Engineer: The target is Protein YjdM C-terminal domain-containing protein.

Target sequence: MSCALCSAEGATRFFAVTGGPEEAGVQICATCQTQIEGSLEPDHWRCLASSMWSQEPAVQVLAKRTLERLADLDWARDLADQLWLDDETRAWADNQVLGSGHVDSNGAPLSAGDNVVLIKDLPVKGAGFTAKRGTAVRGISLVQDNPEHIEGRVEGQRIVILTKFVKKK

Starting minibinder: GLPEVTVEADPDGKASVDVSGLTKKEAERLKKKLEEYGLEFTSFRLGKYWVIRISSPHKVNPKLYKKFIERLVEKVLRQ

Modelled complex:
Amino acid sequence: MSCALCSAEGATRFFAVTGGPEEAGVQICATCQTQIEGSLEPDHWRCLASSMWSQEPAVQVLAKRTLERLADLDWARDLADQLWLDDETRAWADNQVLGSGHVDSNGAPLSAGDNVVLIKDLPVKGAGFTAKRGTAVRGISLVQDNPEHIEGRVEGQRIVILTKFVKKK
Amino acid sequence: GLPEVTVEADPDGKASVDVSGLTKKEAERLKKKLEEYGLEFTSFRLGKYWVIRISSPHKVNPKLYKKFIERLVEKVLRQ
Repeated sequence: MSCALCSAEGATRFFAVTGGPEEAGVQICATCQTQIEGSLEPDHWRCLASSMWSQEPAVQVLAKRTLERLADLDWARDLADQLWLDDETRAWADNQVLGSGHVDSNGAPLSAGDNVVLIKDLPVKGAGFTAKRGTAVRGISLVQDNPEHIEGRVEGQRIVILTKFVKKK
Repeated sequence: GLPEVTVEADPDGKASVDVSGLTKKEAERLKKKLEEYGLEFTSFRLGKYWVIRISSPHKVNPKLYKKFIERLVEKVLRQ
């Protein structure tokens, strides 16, 4: 098997490409996944000059989004300017949910719908109970314009939780 | 004559694009541009002209890839 982005032979894993069809994604190598989820090493991403022309729309979308993160580089901007996407694929690429700055206690990015666990006891003001360490909070929402806060349901109540007190599952 | 761009896709969908009819100076300029993008290529002489063969390890859309290479050639030869 080969990586959809860099063509490296070897093990690949599914990477979801958001904003498009349900469960749409691509098969990429660990190196590409690690970099996409962290810092991009520019020389690695020269492979996008070829992969951005993939017959698979999901690969094109991921390539476009990656090139945009490299926009400080002249060669990446040139490639992005030349990339042609049909209307459906361009709409998919433009429908990216950008990170809001919400991170868990370890710095891991949080997204709406994520599941987290509490890393300490949290008294719930006015409710007469304490949300215990280890409690799972499913399907969180992100508090708009406040990267330190999320919302989640605990014992039937929707409460605001500081992101520094959770760990992404 | 004038540089010609042809594309060939193998049975696996991987594409190879040949740019032929290049002078030595034009071929060197195109090679430099291809290296800037990190595109893999080989080159060889055919008579007094050069051919640059650009390959893709990915299953690409041949028409779009050819157009991309044509635009690169036009930039190099006009600049």

Analyst: Every structure and binding outcome here is a computed prediction about the interface, with no experiment behind it.

Engineer: What do the binder mutations H58Q and L64K do?

Analyst: H58 hydrogen-bonds to target S50 and the L5 backbone and touches S7 and S51, while L64 rests against target W53 and W84. Predicted affinity is higher, so this mutant becomes the incumbent. Q58 keeps only S51 and K64 only W53. Binder P57 gains target S50, but binder S56 and K59 lose hydrogen bonds. These contacts don't explain the gain.

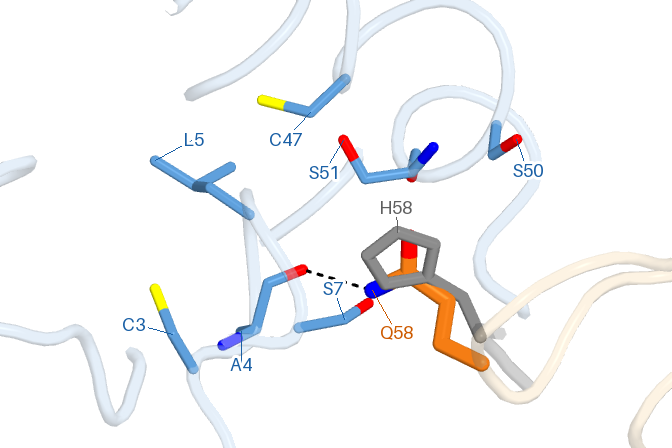
H58Q is shown near target L5, S7, S50 and S51, with the old side chain gray, the new one orange and target residues blue. These views use one predicted model apiece and draw its polar contacts as dashes; the text follows the consensus of the predictions, so the two can differ.

Engineer: Building on that, what about P57L and K59H?

Analyst: In this binder loop, P57 lies against target S7 and S50, and K59 grazes S54 and Q55. The mutant is predicted to bind worse. L57 and H59 only brush those partners. Losing proline's rigid fit may outweigh gains elsewhere, including a salt bridge from binder K33 to target D78.

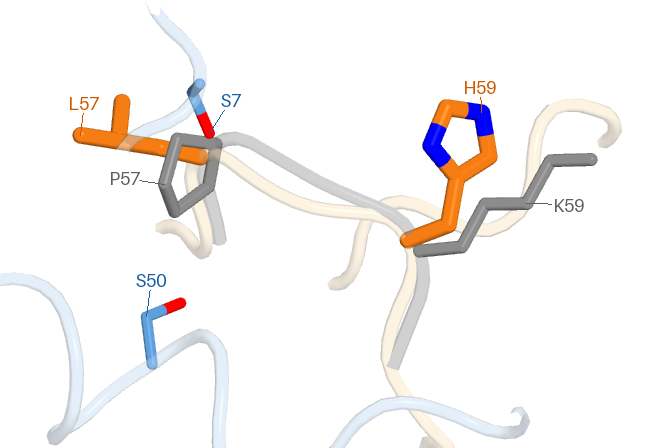
P57L and K59H are shown with target S7 and S50.

Engineer: How about E36Q with Y65D?

Analyst: E36, in the binder's first helix, makes a backbone hydrogen bond to target R46. Y65, in the second, leans on target W53. Predicted affinity is far lower, and no reliable bound arrangement emerges. A small charged group is probably a poor replacement for a ring beside tryptophan, though the mutations aren't separated.

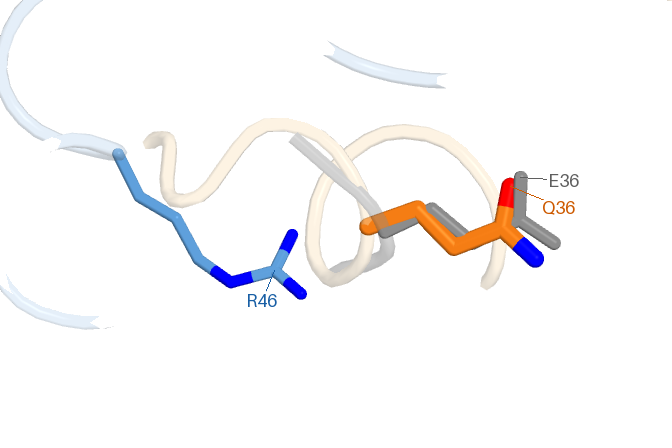
E36Q is overlaid on the earlier design's pose beside target R46.

Engineer: And G38N with R71I?

Analyst: Binder G38, in a loop, skims target R46, and R71, in the second helix, skims Q82. Predicted affinity is lower. N38 faintly touches target D43 and R46, I71 settles against Q82, and nearby packing shifts. The loop may need glycine's flexibility, or Q82 may prefer a polar neighbor.

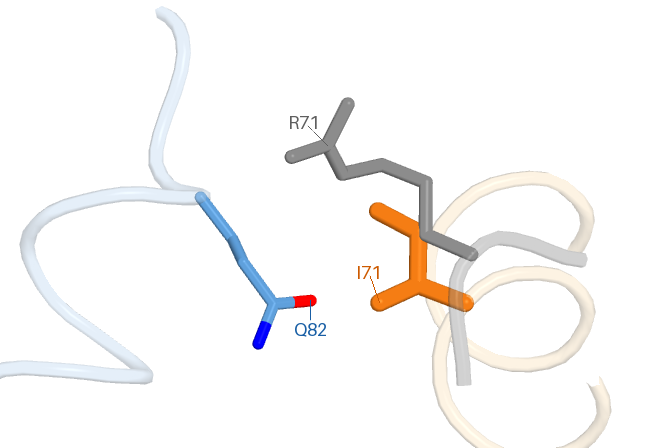
R71I is shown beside target Q82.

Engineer: What happens with V60L, K64Q and Y65W?

Analyst: All three original residues touch target W53, and the V60 backbone hydrogen-bonds to target Q55. This mutant is predicted to bind worse. Those contacts survive, and Q64 adds target W84 and a hydrogen bond to the target's Q60. The contacts offer no clear cause, although larger side chains could crowd W53.

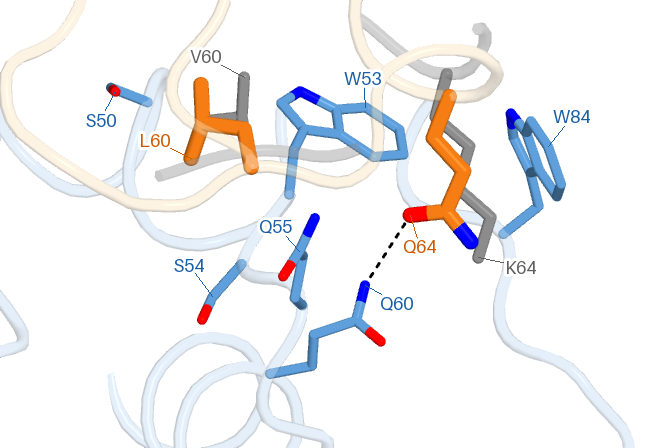
V60L and K64Q appear among target W53, Q55, Q60 and W84.

Engineer: What if Y65W comes with V60I?

Analyst: Again the starting point is binder V60 and Y65 against target W53. Predicted affinity is much lower. Both replacements keep that contact and W65 reaches target S50, while binder Y37 trades target D78 for A49. Both mutants with W65 lose, suggesting it fits poorly, but both also alter position 60.

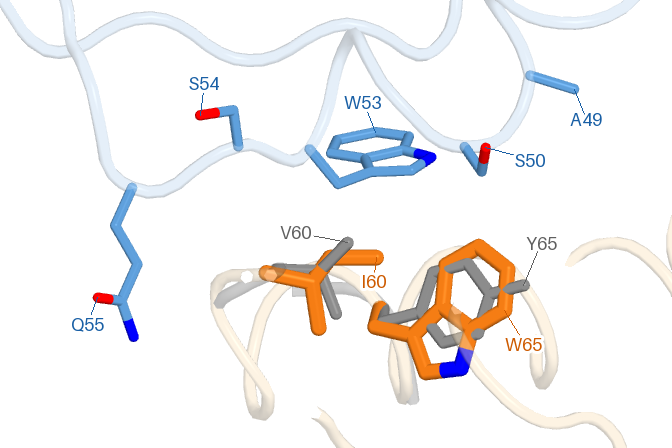
V60I and Y65W are shown with target A49, S50, W53 and Q55.

Engineer: What about I54V and P62A?

Analyst: Binder I54 sits in a strand with no stable target contact, and P62, in the second helix, just reaches target Q55. Predicted affinity is essentially unchanged, so the incumbent stays. Neither new residue engages the target steadily, which fits a peripheral role for both positions.

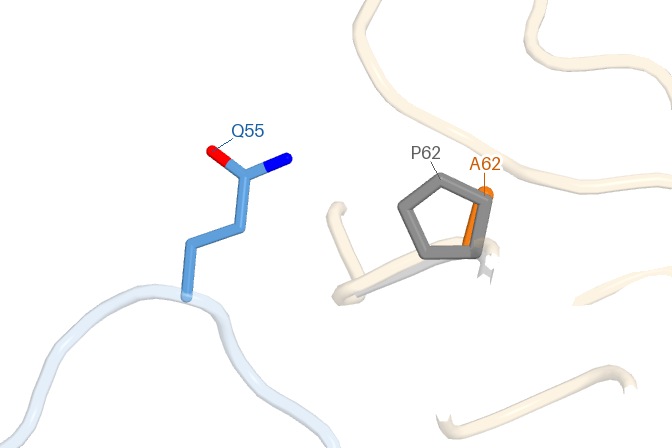
P62A is shown near target Q55.

Engineer: How do K59T and Y65V fare?

Analyst: K59 brushes target S54 and Q55, while Y65 lies against W53. The mutant is predicted to bind far worse and cannot be placed on the target with confidence. Since K59 makes so little contact, I suspect the loss of the tyrosine ring. Valine is shorter and also less suited to a helix.

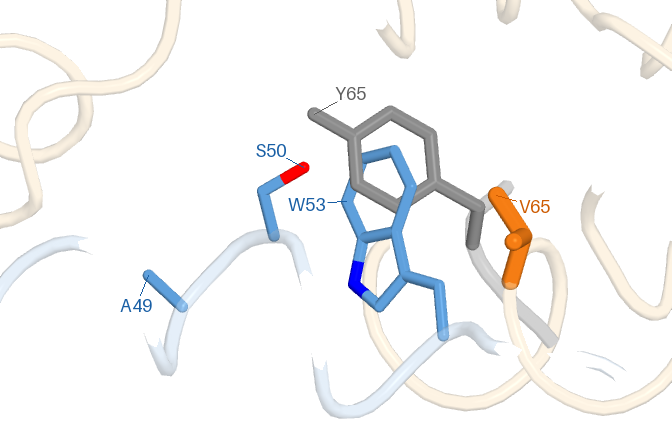
Y65V is shown with target A49, S50 and W53.

Engineer: And E36D with L39N?

Analyst: E36 bonds through its backbone to target R46, and the binder's loop residue L39 covers target A49. Here predicted affinity is far lower. D36 keeps the backbone bond, but N39 hardly reaches A49 or S50. A polar amide probably makes a poor cover for alanine's methyl group, though D36 may contribute.

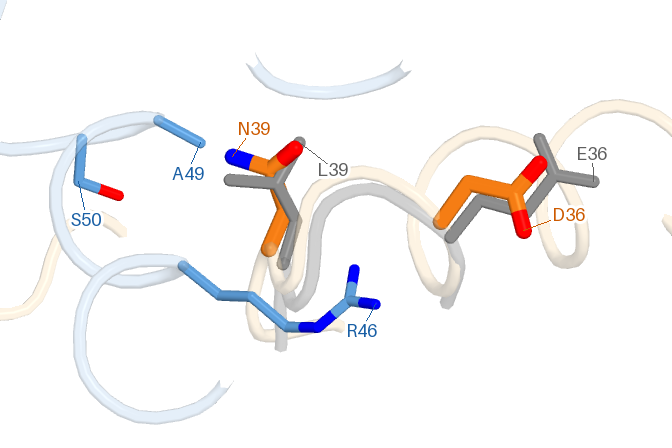
E36D and L39N appear beside target R46, A49 and S50.

Engineer: What do E35A and Y65I give?

Analyst: E35, in the first helix, grazes target R46, and Y65 contacts target W53. The pair is predicted to bind much worse. A35 has no steady contact, while I65 still touches W53. Mere contact may not be enough there, as a branched side chain lacks tyrosine's flat face and hydroxyl.

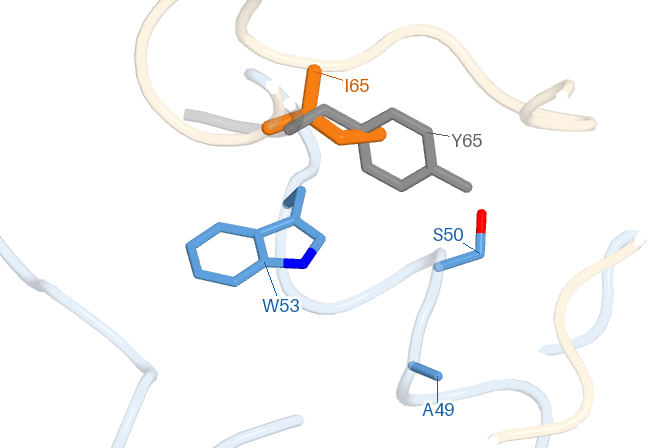
Y65I is shown with target A49, S50 and W53.

Engineer: How about E36F and F68M?

Analyst: E36 has its backbone bond to target R46, and F68, in the second helix, nestles among target W53, L79 and Q82. Predicted affinity stays about level, and the incumbent remains. F36 keeps the bond and lies against target R46 and W75, while M68 retains only W53. A gain at one site may cancel a loss at the other.

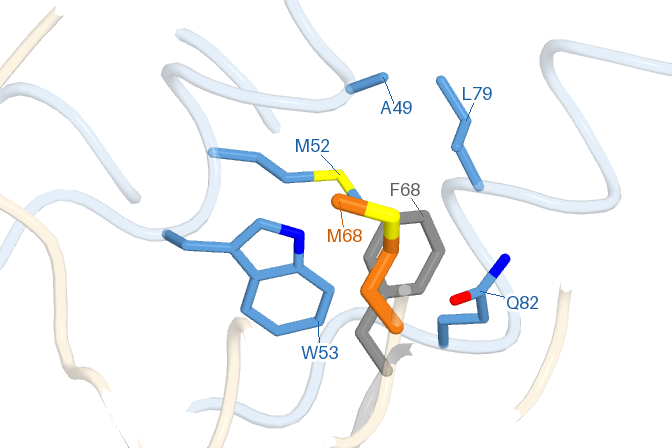
F68M appears among target W53, L79 and Q82.

Engineer: What about V5I, E36Y and E40D?

Analyst: Binder V5, in a strand, and E40, in a loop, have no lasting target contact, and E36 offers its backbone to target R46. Predicted affinity is far higher, and all three mutations enter the incumbent. Y36 keeps that bond, lies against target D74, W75 and D78, and hydrogen-bonds to D78. Binder Q58 also gains hydrogen bonds to target S50 and the L5 backbone. I5 and D40 stay off the interface, so tyrosine's ring and hydroxyl are the likeliest cause, though no mutant isolates them.

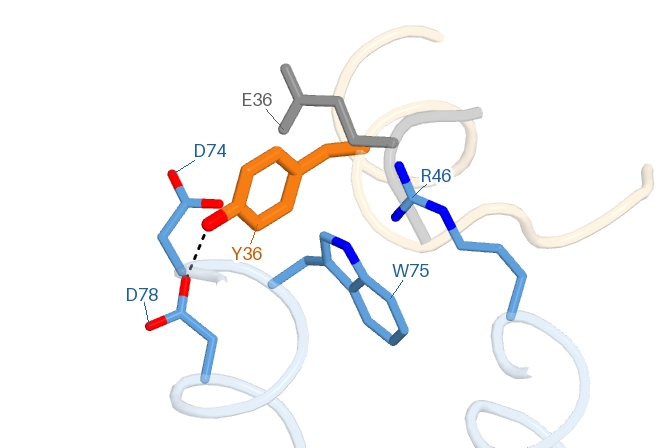
E36Y is shown with target R46, D74, W75 and D78.

Engineer: From there, what do Q58S, V60N and K64N do?

Analyst: Q58 now bonds to target L5 and S50 and touches S7 and S51, while V60 and K64 flank target W53. This mutant is predicted to bind far worse. S58 hydrogen-bonds to S7 and keeps S51, but loses L5 and S50. Both asparagines still meet W53. Serine may be too short, and the amides may shield the tryptophan poorly.

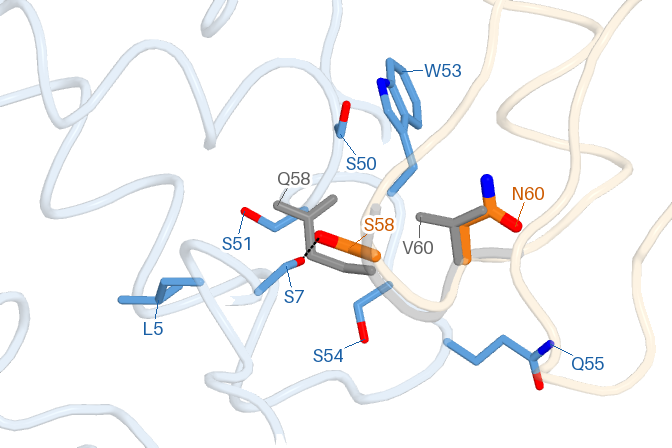
Q58S and V60N appear with target L5, S7, S50, S51, W53 and Q55.

Engineer: And Y65D, F68L and R71Y?

Analyst: Y65 touches target S50 and W53, F68 meets W53, L79 and Q82, and R71 hydrogen-bonds to Q82. Predicted affinity is much lower, with no trustworthy model of the complex. Removing two rings beside W53 while adding a charge plausibly disrupts the hydrophobic center of the interface.

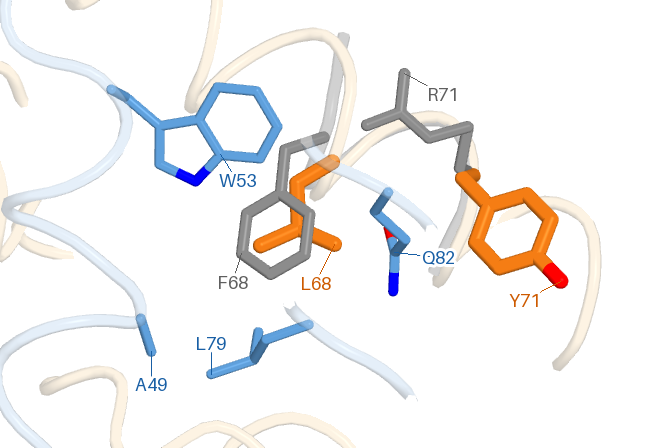
F68L and R71Y are overlaid on the earlier design's pose near target W53, L79 and Q82.

Engineer: What happens with Y37M, K64L and Y65F?

Analyst: Y37, in the first helix, rests on target D78 and L79 and hydrogen-bonds to Q82. K64 and Y65 touch target W53, and Y65 also S50. The mutant is predicted to bind far worse. M37 keeps the packing without the hydrogen bond, L64 adds target W84, F65 loses S50, and binder F68 loses L79. Either tyrosine's hydroxyl could matter, but their effects can't be separated.

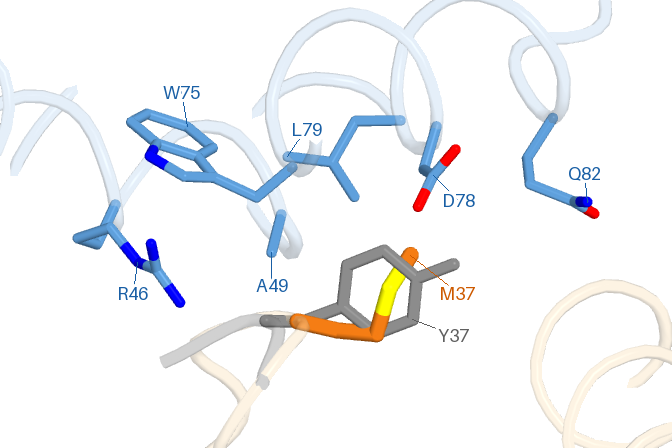
Y37M is shown with target W75, D78, L79 and Q82.

Engineer: How about K59Y with F68I?

Analyst: K59 only skims target S54, whereas F68 sits among target W53, L79 and Q82. Predicted affinity is far lower, and the binder's placement is uncertain. Isoleucine may fail to fill the ring's space. Flexible methionine was tolerated there, but alongside a different mutation.

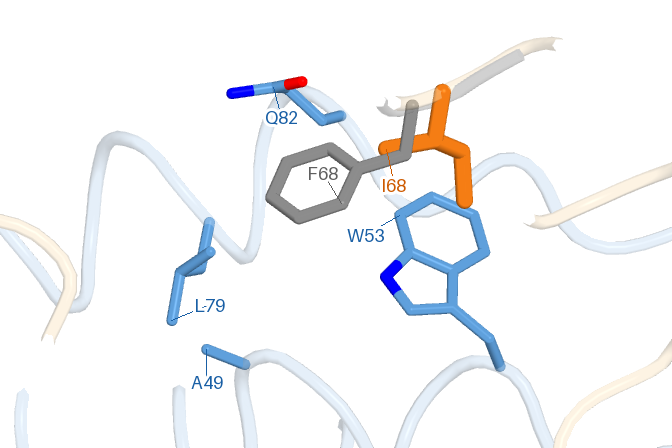
F68I is overlaid on the earlier design's pose near target A49, W53, L79 and Q82.

Engineer: Which design is best overall?

Analyst: The incumbent carrying V5I, E36Y, E40D, H58Q and L64K is predicted to bind far better than the start, with a confidently modelled interface.

Its sequence: GLPEITVEADPDGKASVDVSGLTKKEAERLKKKLEYYGLDFTSFRLGKYWVIRISSPQKVNPKKYKKFIERLVEKVLRQ

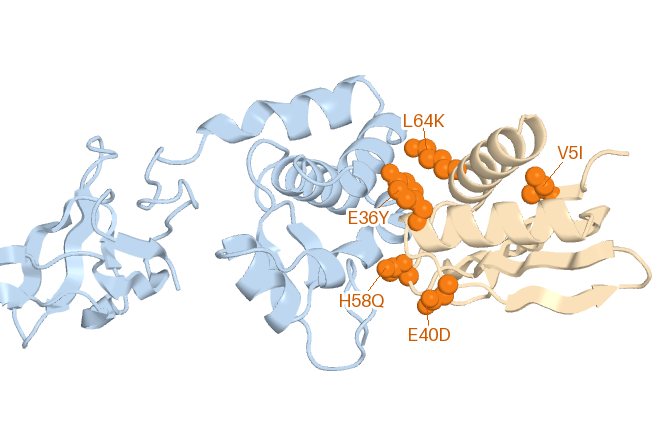
The whole final complex shows the target in pale blue and the binder in pale orange, with side chains that differ from the start as orange spheres.

Engineer: So what does this target want from a binder?

Analyst: The predictions favor enclosing target W53 with binder V60, K64, Y65 and F68, supported by a backbone hydrogen bond from N61. They also favor tyrosines at binder 36 and 37, combining ring packing with hydrogen bonds to target D78 and Q82. In the binder's loops, they favor hydrophobic L39 over target A49, P57 against target S7, and a glutamine at 58 reaching target L5 and S50.

Because the mutations came in groups, the cautions are inferences. Avoid replacing binder Y65, since every mutant that does so is predicted to bind worse, even with another aromatic. Be wary too of leucine or isoleucine at 68, short polar residues at 39 or 60, and extra bulk around target W53.